# A minibinder against a Thomasclavelia PadR-like regulator

The surface this binder covers, on a PadR-like family transcriptional regulator from Thomasclavelia, is mostly helical, with aromatic and aliphatic side chains in the middle and lysines and an arginine around the rim. The 74-residue minibinder lays its second and third helices across it. All structures and binding changes here are computed, not measured.

Target: MLNKNNLYKLEMLLLGILIKQDCYGYEITKLIKNYSNDLIVIKDGTMHLILYKLLDERFISCYDKVVARKVRVYYHIEPAGIDKFKSMVIDFDNMLKGINNITAIIHMNNKKDEKLSIIDNKFVFYNTPLR

Starting binder: PSDEEFEELMEGMREAMEKVKEKLKAGEFKSEEDLYDALQDTIQSQVRKAEKMGFSQERVLELHRLFAELEDRF

Predicted structure:
């Protein structure tokens, strides 16, 4: 069974949001939802768990800020967190390249002589770099 | 800090979350942000208590896991 931890890490997404700007937690969940076109929705409890782990690992820090007469906890990414994010993106990109290579090999084997195609549209053939 | 004190802290979390859940069911939150603020107040209050009492990082993680689990039941 595929779950979201097998395809991407929520830590990577949270760190990525904080690279752009310091945020309080409500903003983080809304930005992830908006940037993913509603495909990724994180519950507040899950987000707080991950933020606590990132704080403990010192990839982020937090501070209080008064906004509209309310004290809110804002999160800030630290240099170590930026380095962690970059590493996670590289690992994720490499995993995606590996997956794409596998699917491209499957499609290339079905289209060996360029005349063979899947008429029922079960596969999408494209000119791959594998030739 | 004792296991009994931690169990009291966890029970306090369950009670506070149940109150938030009842308010949600009654339609008493004006916005998603108001719900977020209530949830944030709940977890921060319990975490601050745990830290003041000297509970370990691993115990504080247990509080966060309980919080996430309770929210999943909303």
């Amino acid at each position: 069974m595929l779950n979201k931890n097998n395809l991407y890490k929520l830590e990577m997404l949270l760190l990525g949001i904080l690279i752009k700007q310091d945020c309080y937690g409500y903003e983080i969940t809304k930005l992830i939802k908006n940037y993913s076109n509603d495909l990724i929705v994180i519950k507040d409890g899950t987000m707080h768990l991950i933020l606590y782990k990132l704080l403990d690992e010192r990839f982020i820090s937090c501070y209080d800020k008064v906004v509209a007469r309310k004290v809110r906890v804002y999160y800030h990414i630290e240099p170590a967190g930026i380095d962690k994010f970059k590493s996670m993106v590289i690992d994720f990109d490499n995993m995606l390249k590996g997956i794409n290579n596998i699917t491209a090999i499957i499609h290339m084997n079905n289209k060996k002589d360029e005349k063979l195609s899947i008429i029922d549209n079960k596969f999408v053939f494209y000119n791959t770099p594998l030739r | 800090p004792s296991d009994e004190e931690f169990e009291e802290l966890m029970e306090g979390m369950r009670e506070a979350m149940e109150k938030v859940k009842e308010k949600l069911k009654a339609g008493e939150f004006k916005s998603e942000e108001d719900l977020y603020d209530a949830l944030q107040d709940t977890i921060q209050s319990q975490v601050r208590k745990a830290e003041k009492m000297g509970f370990s990082q691993e115990r504080v993680l247990e509080l966060h896991r309980l919080f996430a689990e309770l929210e999943d039941r909303f």

Each variant is built on, and compared with, the best design so far, called the parent.

## D37W/H64V

D37W/H64V is predicted to weaken binding sharply. In helix 2, tryptophan replaces salt bridges to the target's K70 and R72 with packing against those residues and Y24. In helix 3, histidine reached the target's H48, L49 and Y52, whereas valine reaches only L49. That lost coverage is a plausible cause.

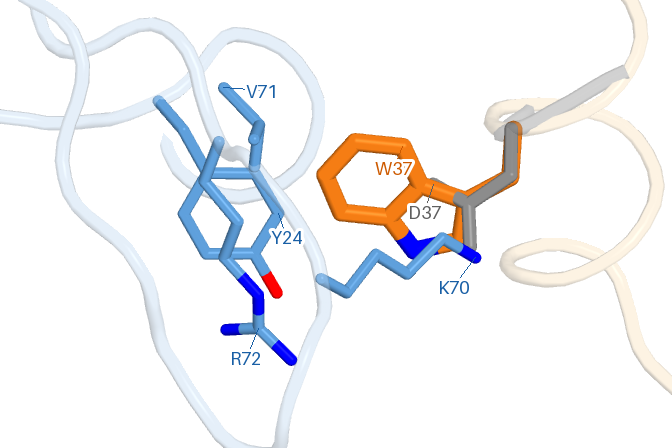
D37W beside target Y24, K70 and R72, with the old side chain gray, the new one orange and target residues blue. Throughout, dashed lines are the polar contacts of just the one model drawn; a bond that most other predictions lack is treated as absent in the text.

## D37P/R65D

The D37P/R65D variant is a far worse predicted binder than the parent. The model cannot place it reliably, so there are no new contacts to read. Proline may disrupt helix 2, and aspartate is a poor substitute for the long arginine that lay against target L49.

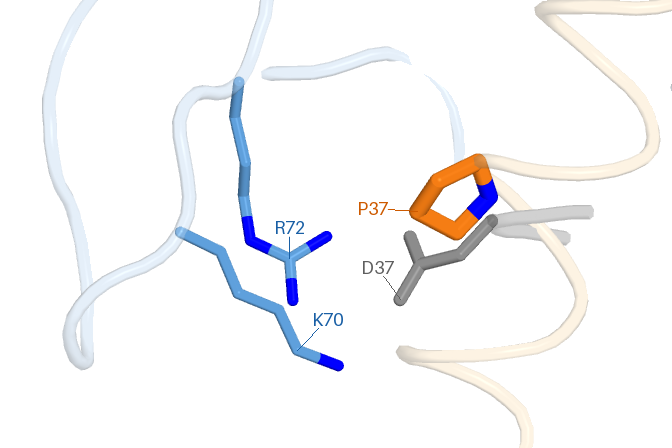
D37P with target K70 and R72.

## E32V/I43V

In a word, the prediction for E32V/I43V is worse, and by a wide margin. Binder V32 still touches target Y26 but cannot bridge to K30, while binder V43 falls short of target H48. Valine is also a poor helix former, so two of them may unsettle helix 2.

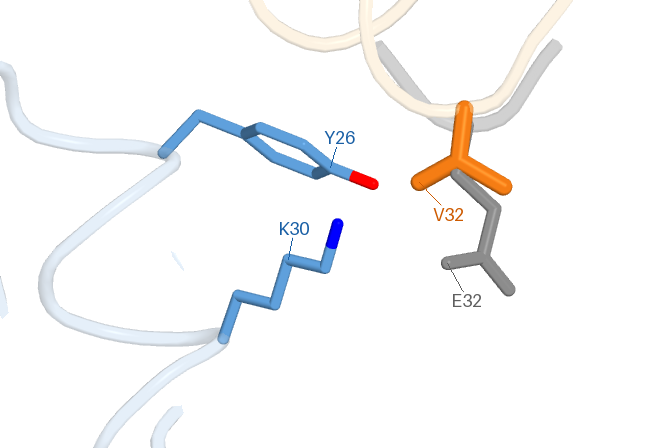
E32V with target Y26 and K30.

## Q44F/E71D

With Q44F/E71D, the binder's engagement will likely be enhanced. Binder Q44 only grazed target Y75, whereas phenylalanine settles against H48 and V73. The shorter acid at binder position 71 keeps its hydrogen bonds to the backbone of target D44 and G45, but no longer crowds the negative charge of D44. Added packing and eased repulsion could both contribute. This variant becomes the parent.

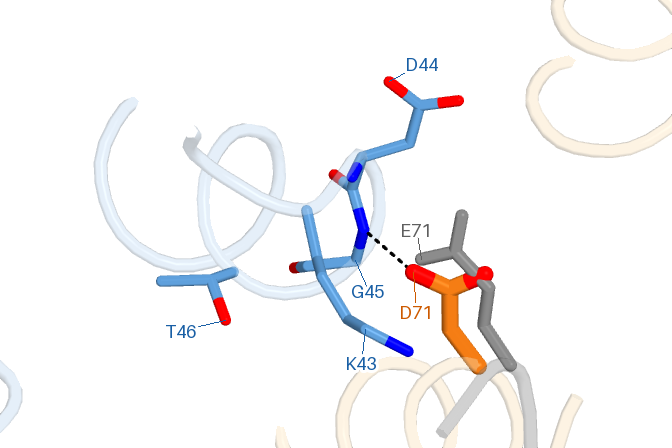
E71D with target K43, D44, G45 and T46.

## Y36D/A68S

According to the prediction, Y36D/A68S makes the binder much worse at holding the target. Binder Y36 lay among target Y24, G25, Y26, D44, M47 and H48. Aspartate retains only Y26 and brings a like charge near D44. Binder S68 meets target G45 just as alanine did, so the missing ring is the likelier cause.

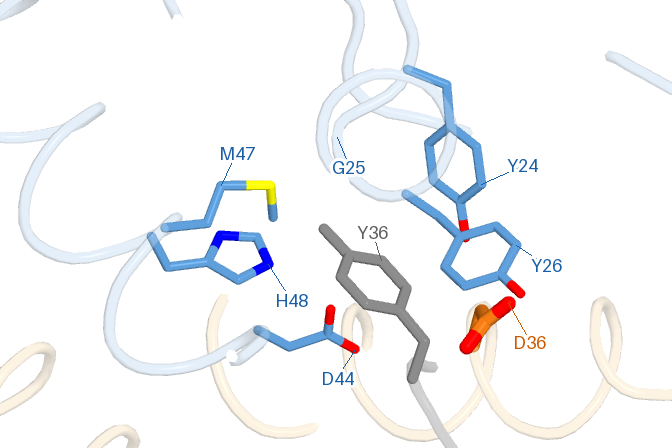
Y36D with target Y24, G25, Y26, D44, M47 and H48.

## E32D/I43R

E32D/I43R greatly weakens modelled binding. Binder D32 loses the salt bridge to target K30. Binder R43 gains a hydrogen bond to target H48, which isoleucine hardly reached in this parent, but binder Y36, L39 and Q40 each give up some packing. The bulky arginine may be displacing its neighbours.

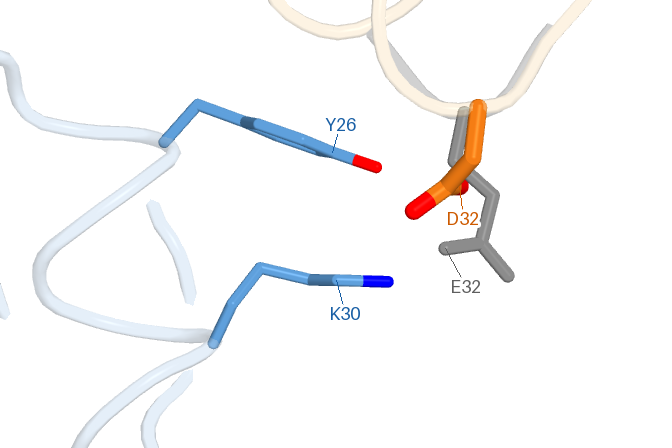
E32D with target Y26 and K30.

## D37N/Q40R

D37N/Q40R is predicted to bind about as well as the parent. Binder N37 exchanges the salt bridges with target K70 and R72 for a hydrogen bond to Y24, and binder R40 only brushes H48, where glutamine packed. Those bridges seem dispensable, perhaps because water competes for them at the rim.

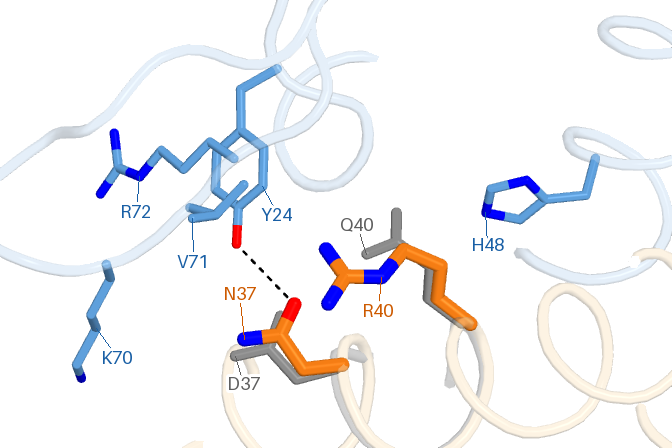
D37N/Q40R with target Y24, H48, K70 and R72.

## L39A/Q40R

The computed verdict on L39A/Q40R is neutral. Alanine gives up the leucine's contact with target D44, while arginine lies against target H48 as glutamine did. A leucine resting on an acidic residue may have been contributing little.

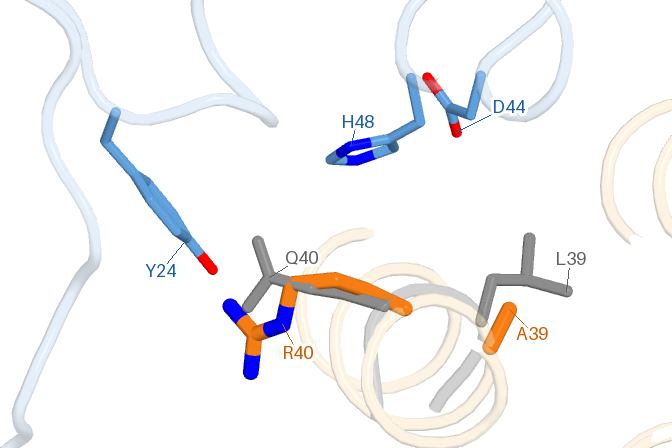
L39A/Q40R with target Y24, D44 and H48.

## Y36F/H64Y

If the binder takes on Y36F/H64Y, its engagement will likely improve. Binder F36 loses the tyrosine's contacts with target Y24 and H48, including a hydrogen bond, but stays against G25, Y26, D44 and M47. Binder Y64 covers target H48, L49 and Y52, like histidine but with a larger ring. A more nonpolar fit at 36 or fuller packing at 64 could explain the gain. Both edits carry forward into the new parent.

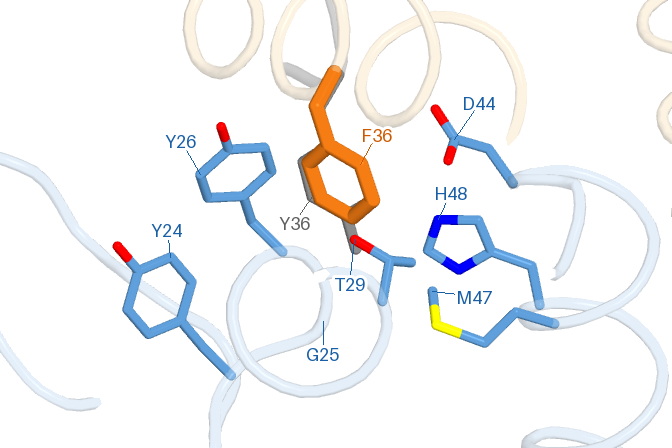
Y36F with target Y24, G25, Y26, D44, M47 and H48.

## F36N/F44L

The model has F36N/F44L holding the target far less well. Asparagine keeps only target Y26, abandoning G25, D44 and M47, and leucine keeps target V73 but misses H48. As with Y36D, a small polar residue probably leaves the site underfilled, though the leucine may share the blame.

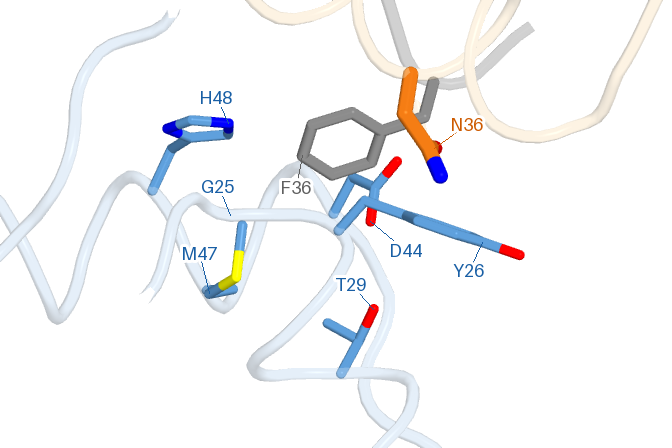
F36N with target G25, Y26, D44 and M47.

## E33M/F36K

E33M/F36K weakens predicted binding. Methionine lies against target Y24, Y26 and R72, without the glutamate's hydrogen bond to Y24 or salt bridge to R72. Lysine gains a salt bridge to target D44 but loses G25 and M47. Complementary charge apparently does not repay the lost ring and polar contacts.

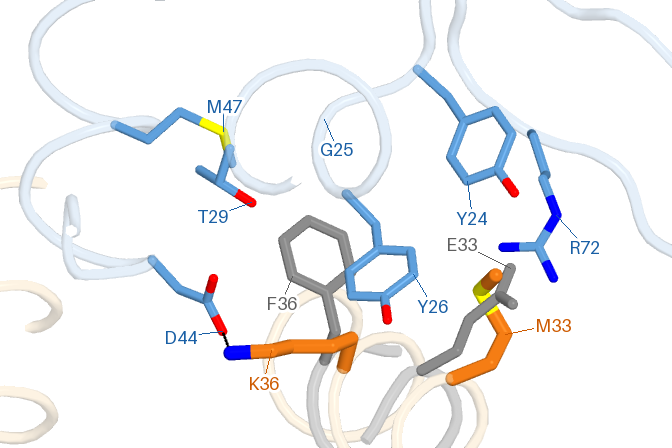
E33M/F36K with target Y24, Y26, D44, M47 and R72.

## E32D/Q57S

The E32D/Q57S variant is roughly the parent's equal in predicted binding. Binder D32 again loses the bridge to target K30, and serine is too short to keep the glutamine's hydrogen bond to target D56. Neither link looks essential, which points to I43R as the main problem in E32D/I43R, although the parents differ.

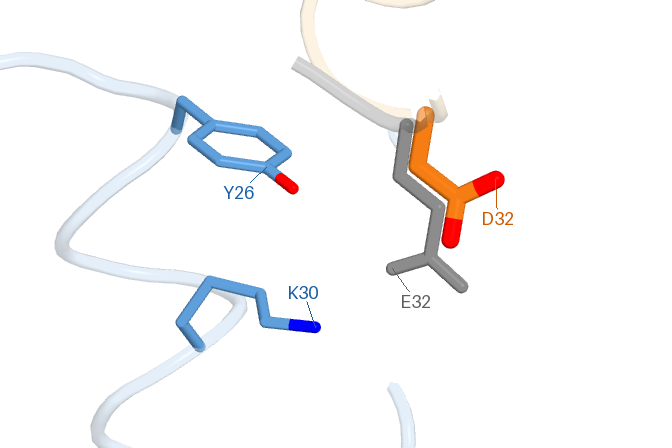
E32D with target Y26 and K30.

## E33F/Q57Y

For E33F/Q57Y, the prediction comes down to neutral. Binder F33 rests on target Y24, Y26 and R72, and binder Y57 on target Y52 and D56, each trading polar bonds for packing. Since position 33 can apparently do without its charge, F36K becomes the stronger suspect in E33M/F36K.

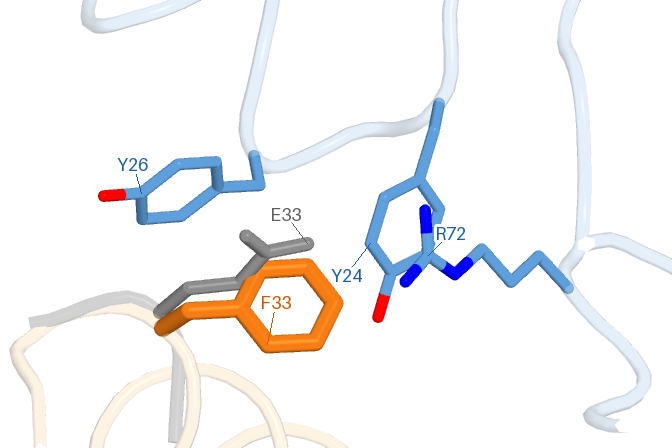
E33F with target Y24, Y26 and R72.

## D37N/Y64F

With D37N/Y64F, engagement will likely be impaired. Binder N37 loses the bridges to target K70 and R72, this time without bonding to Y24, and binder F44 slips off target V73. Phenylalanine at 64 touches the same target residues as tyrosine: H48, L49 and Y52. Because D37N was tolerated earlier, the hydroxyl may matter, but the contacts show no role for it.

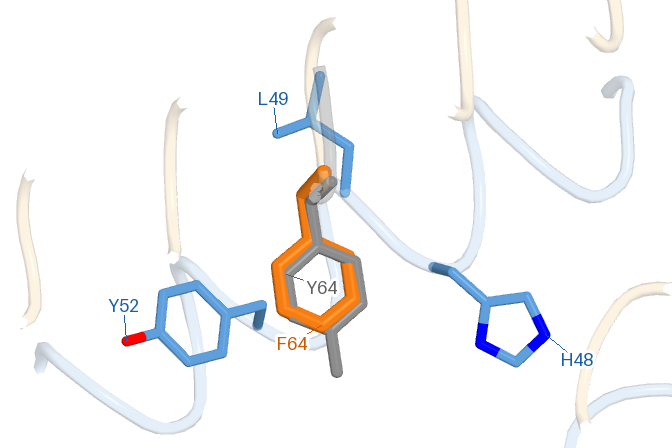
Y64F with target H48, L49 and Y52.

## Q40R/S45A

By the model's account, Q40R/S45A loosens the binder's hold. Binder position 45 makes no lasting contact as either serine or alanine. Arginine spans target H48 and V73, the surface used by binder F44, which now loses H48. The two may compete, but Q40R was tolerated in the previous parent, so the cause remains uncertain.

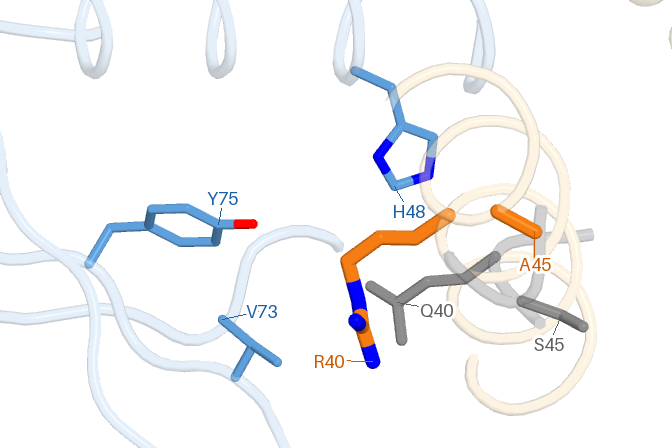
Q40R/S45A with target H48, V73 and Y75.

## D37A/L61F

D37A/L61F leaves predicted binding essentially unchanged. Alanine drops the bridges to target K70 and R72 and only skims Y24. Phenylalanine keeps the leucine's packing on target Y52 and K53 and extends to D56. Either both effects are small or they cancel.

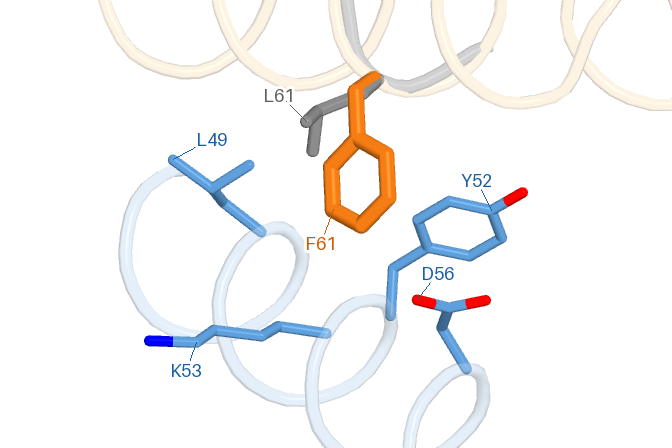
L61F with target L49, Y52, K53 and D56.

## E32Q/D34E

E32Q/D34E is expected to bind much as the parent does. Glutamine stays on target Y26 without bridging to K30, and neither acid at binder position 34 keeps a contact with the target. Again, the charge at 32 seems optional.

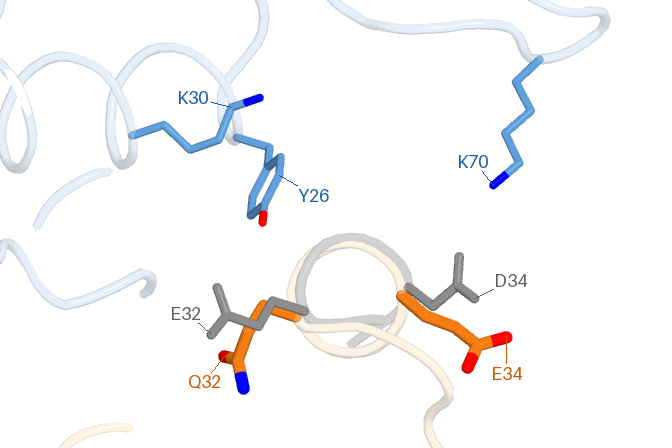
E32Q/D34E with target Y26, K30 and K70.

## The final design

The best design carries Y36F/Q44F/H64Y/E71D. It is predicted to bind far better than the starting binder, with a confidently modelled interface.

Final binder: PSDEEFEELMEGMREAMEKVKEKLKAGEFKSEEDLFDALQDTIFSQVRKAEKMGFSQERVLELYRLFAELDDRF

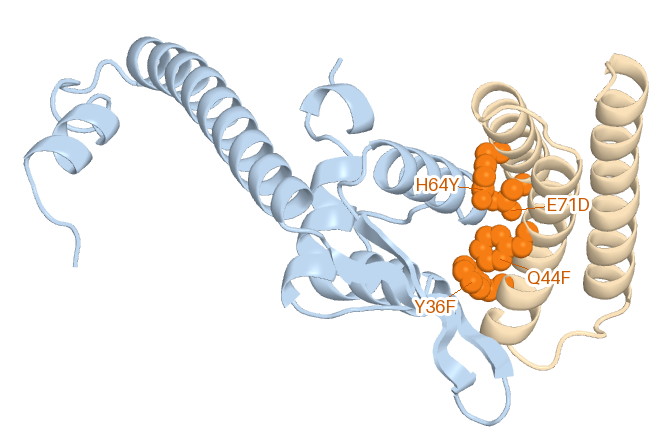
The final complex, with the target pale blue, the binder pale orange and side chains that differ from the start as orange spheres.

## What this target wants

The predictions favor aromatic rings at three binder positions: phenylalanine at 36 against target G25, Y26, D44 and M47; phenylalanine at 44 against target H48 and V73; and tyrosine at 64 across target H48, L49 and Y52. They also favor a short acid at binder position 71, bonding to the backbone of target D44 and G45 while staying clear of the D44 charge. These edits arrived in pairs, so their individual shares are unknown.

The rim looks more forgiving. Binder positions 32, 33, 37 and 57 can each lose their salt bridges or hydrogen bonds in at least one variant with no clear predicted cost, and 61 accepts leucine or phenylalanine.

The predictions argue against small polar or charged residues at binder position 36, valine at 64 and arginine at 43, and against the pairs that put proline or two valines into helix 2. Overall, they favor keeping the centre filled with rings over adding a salt bridge or hydrogen bond at the expense of that packing.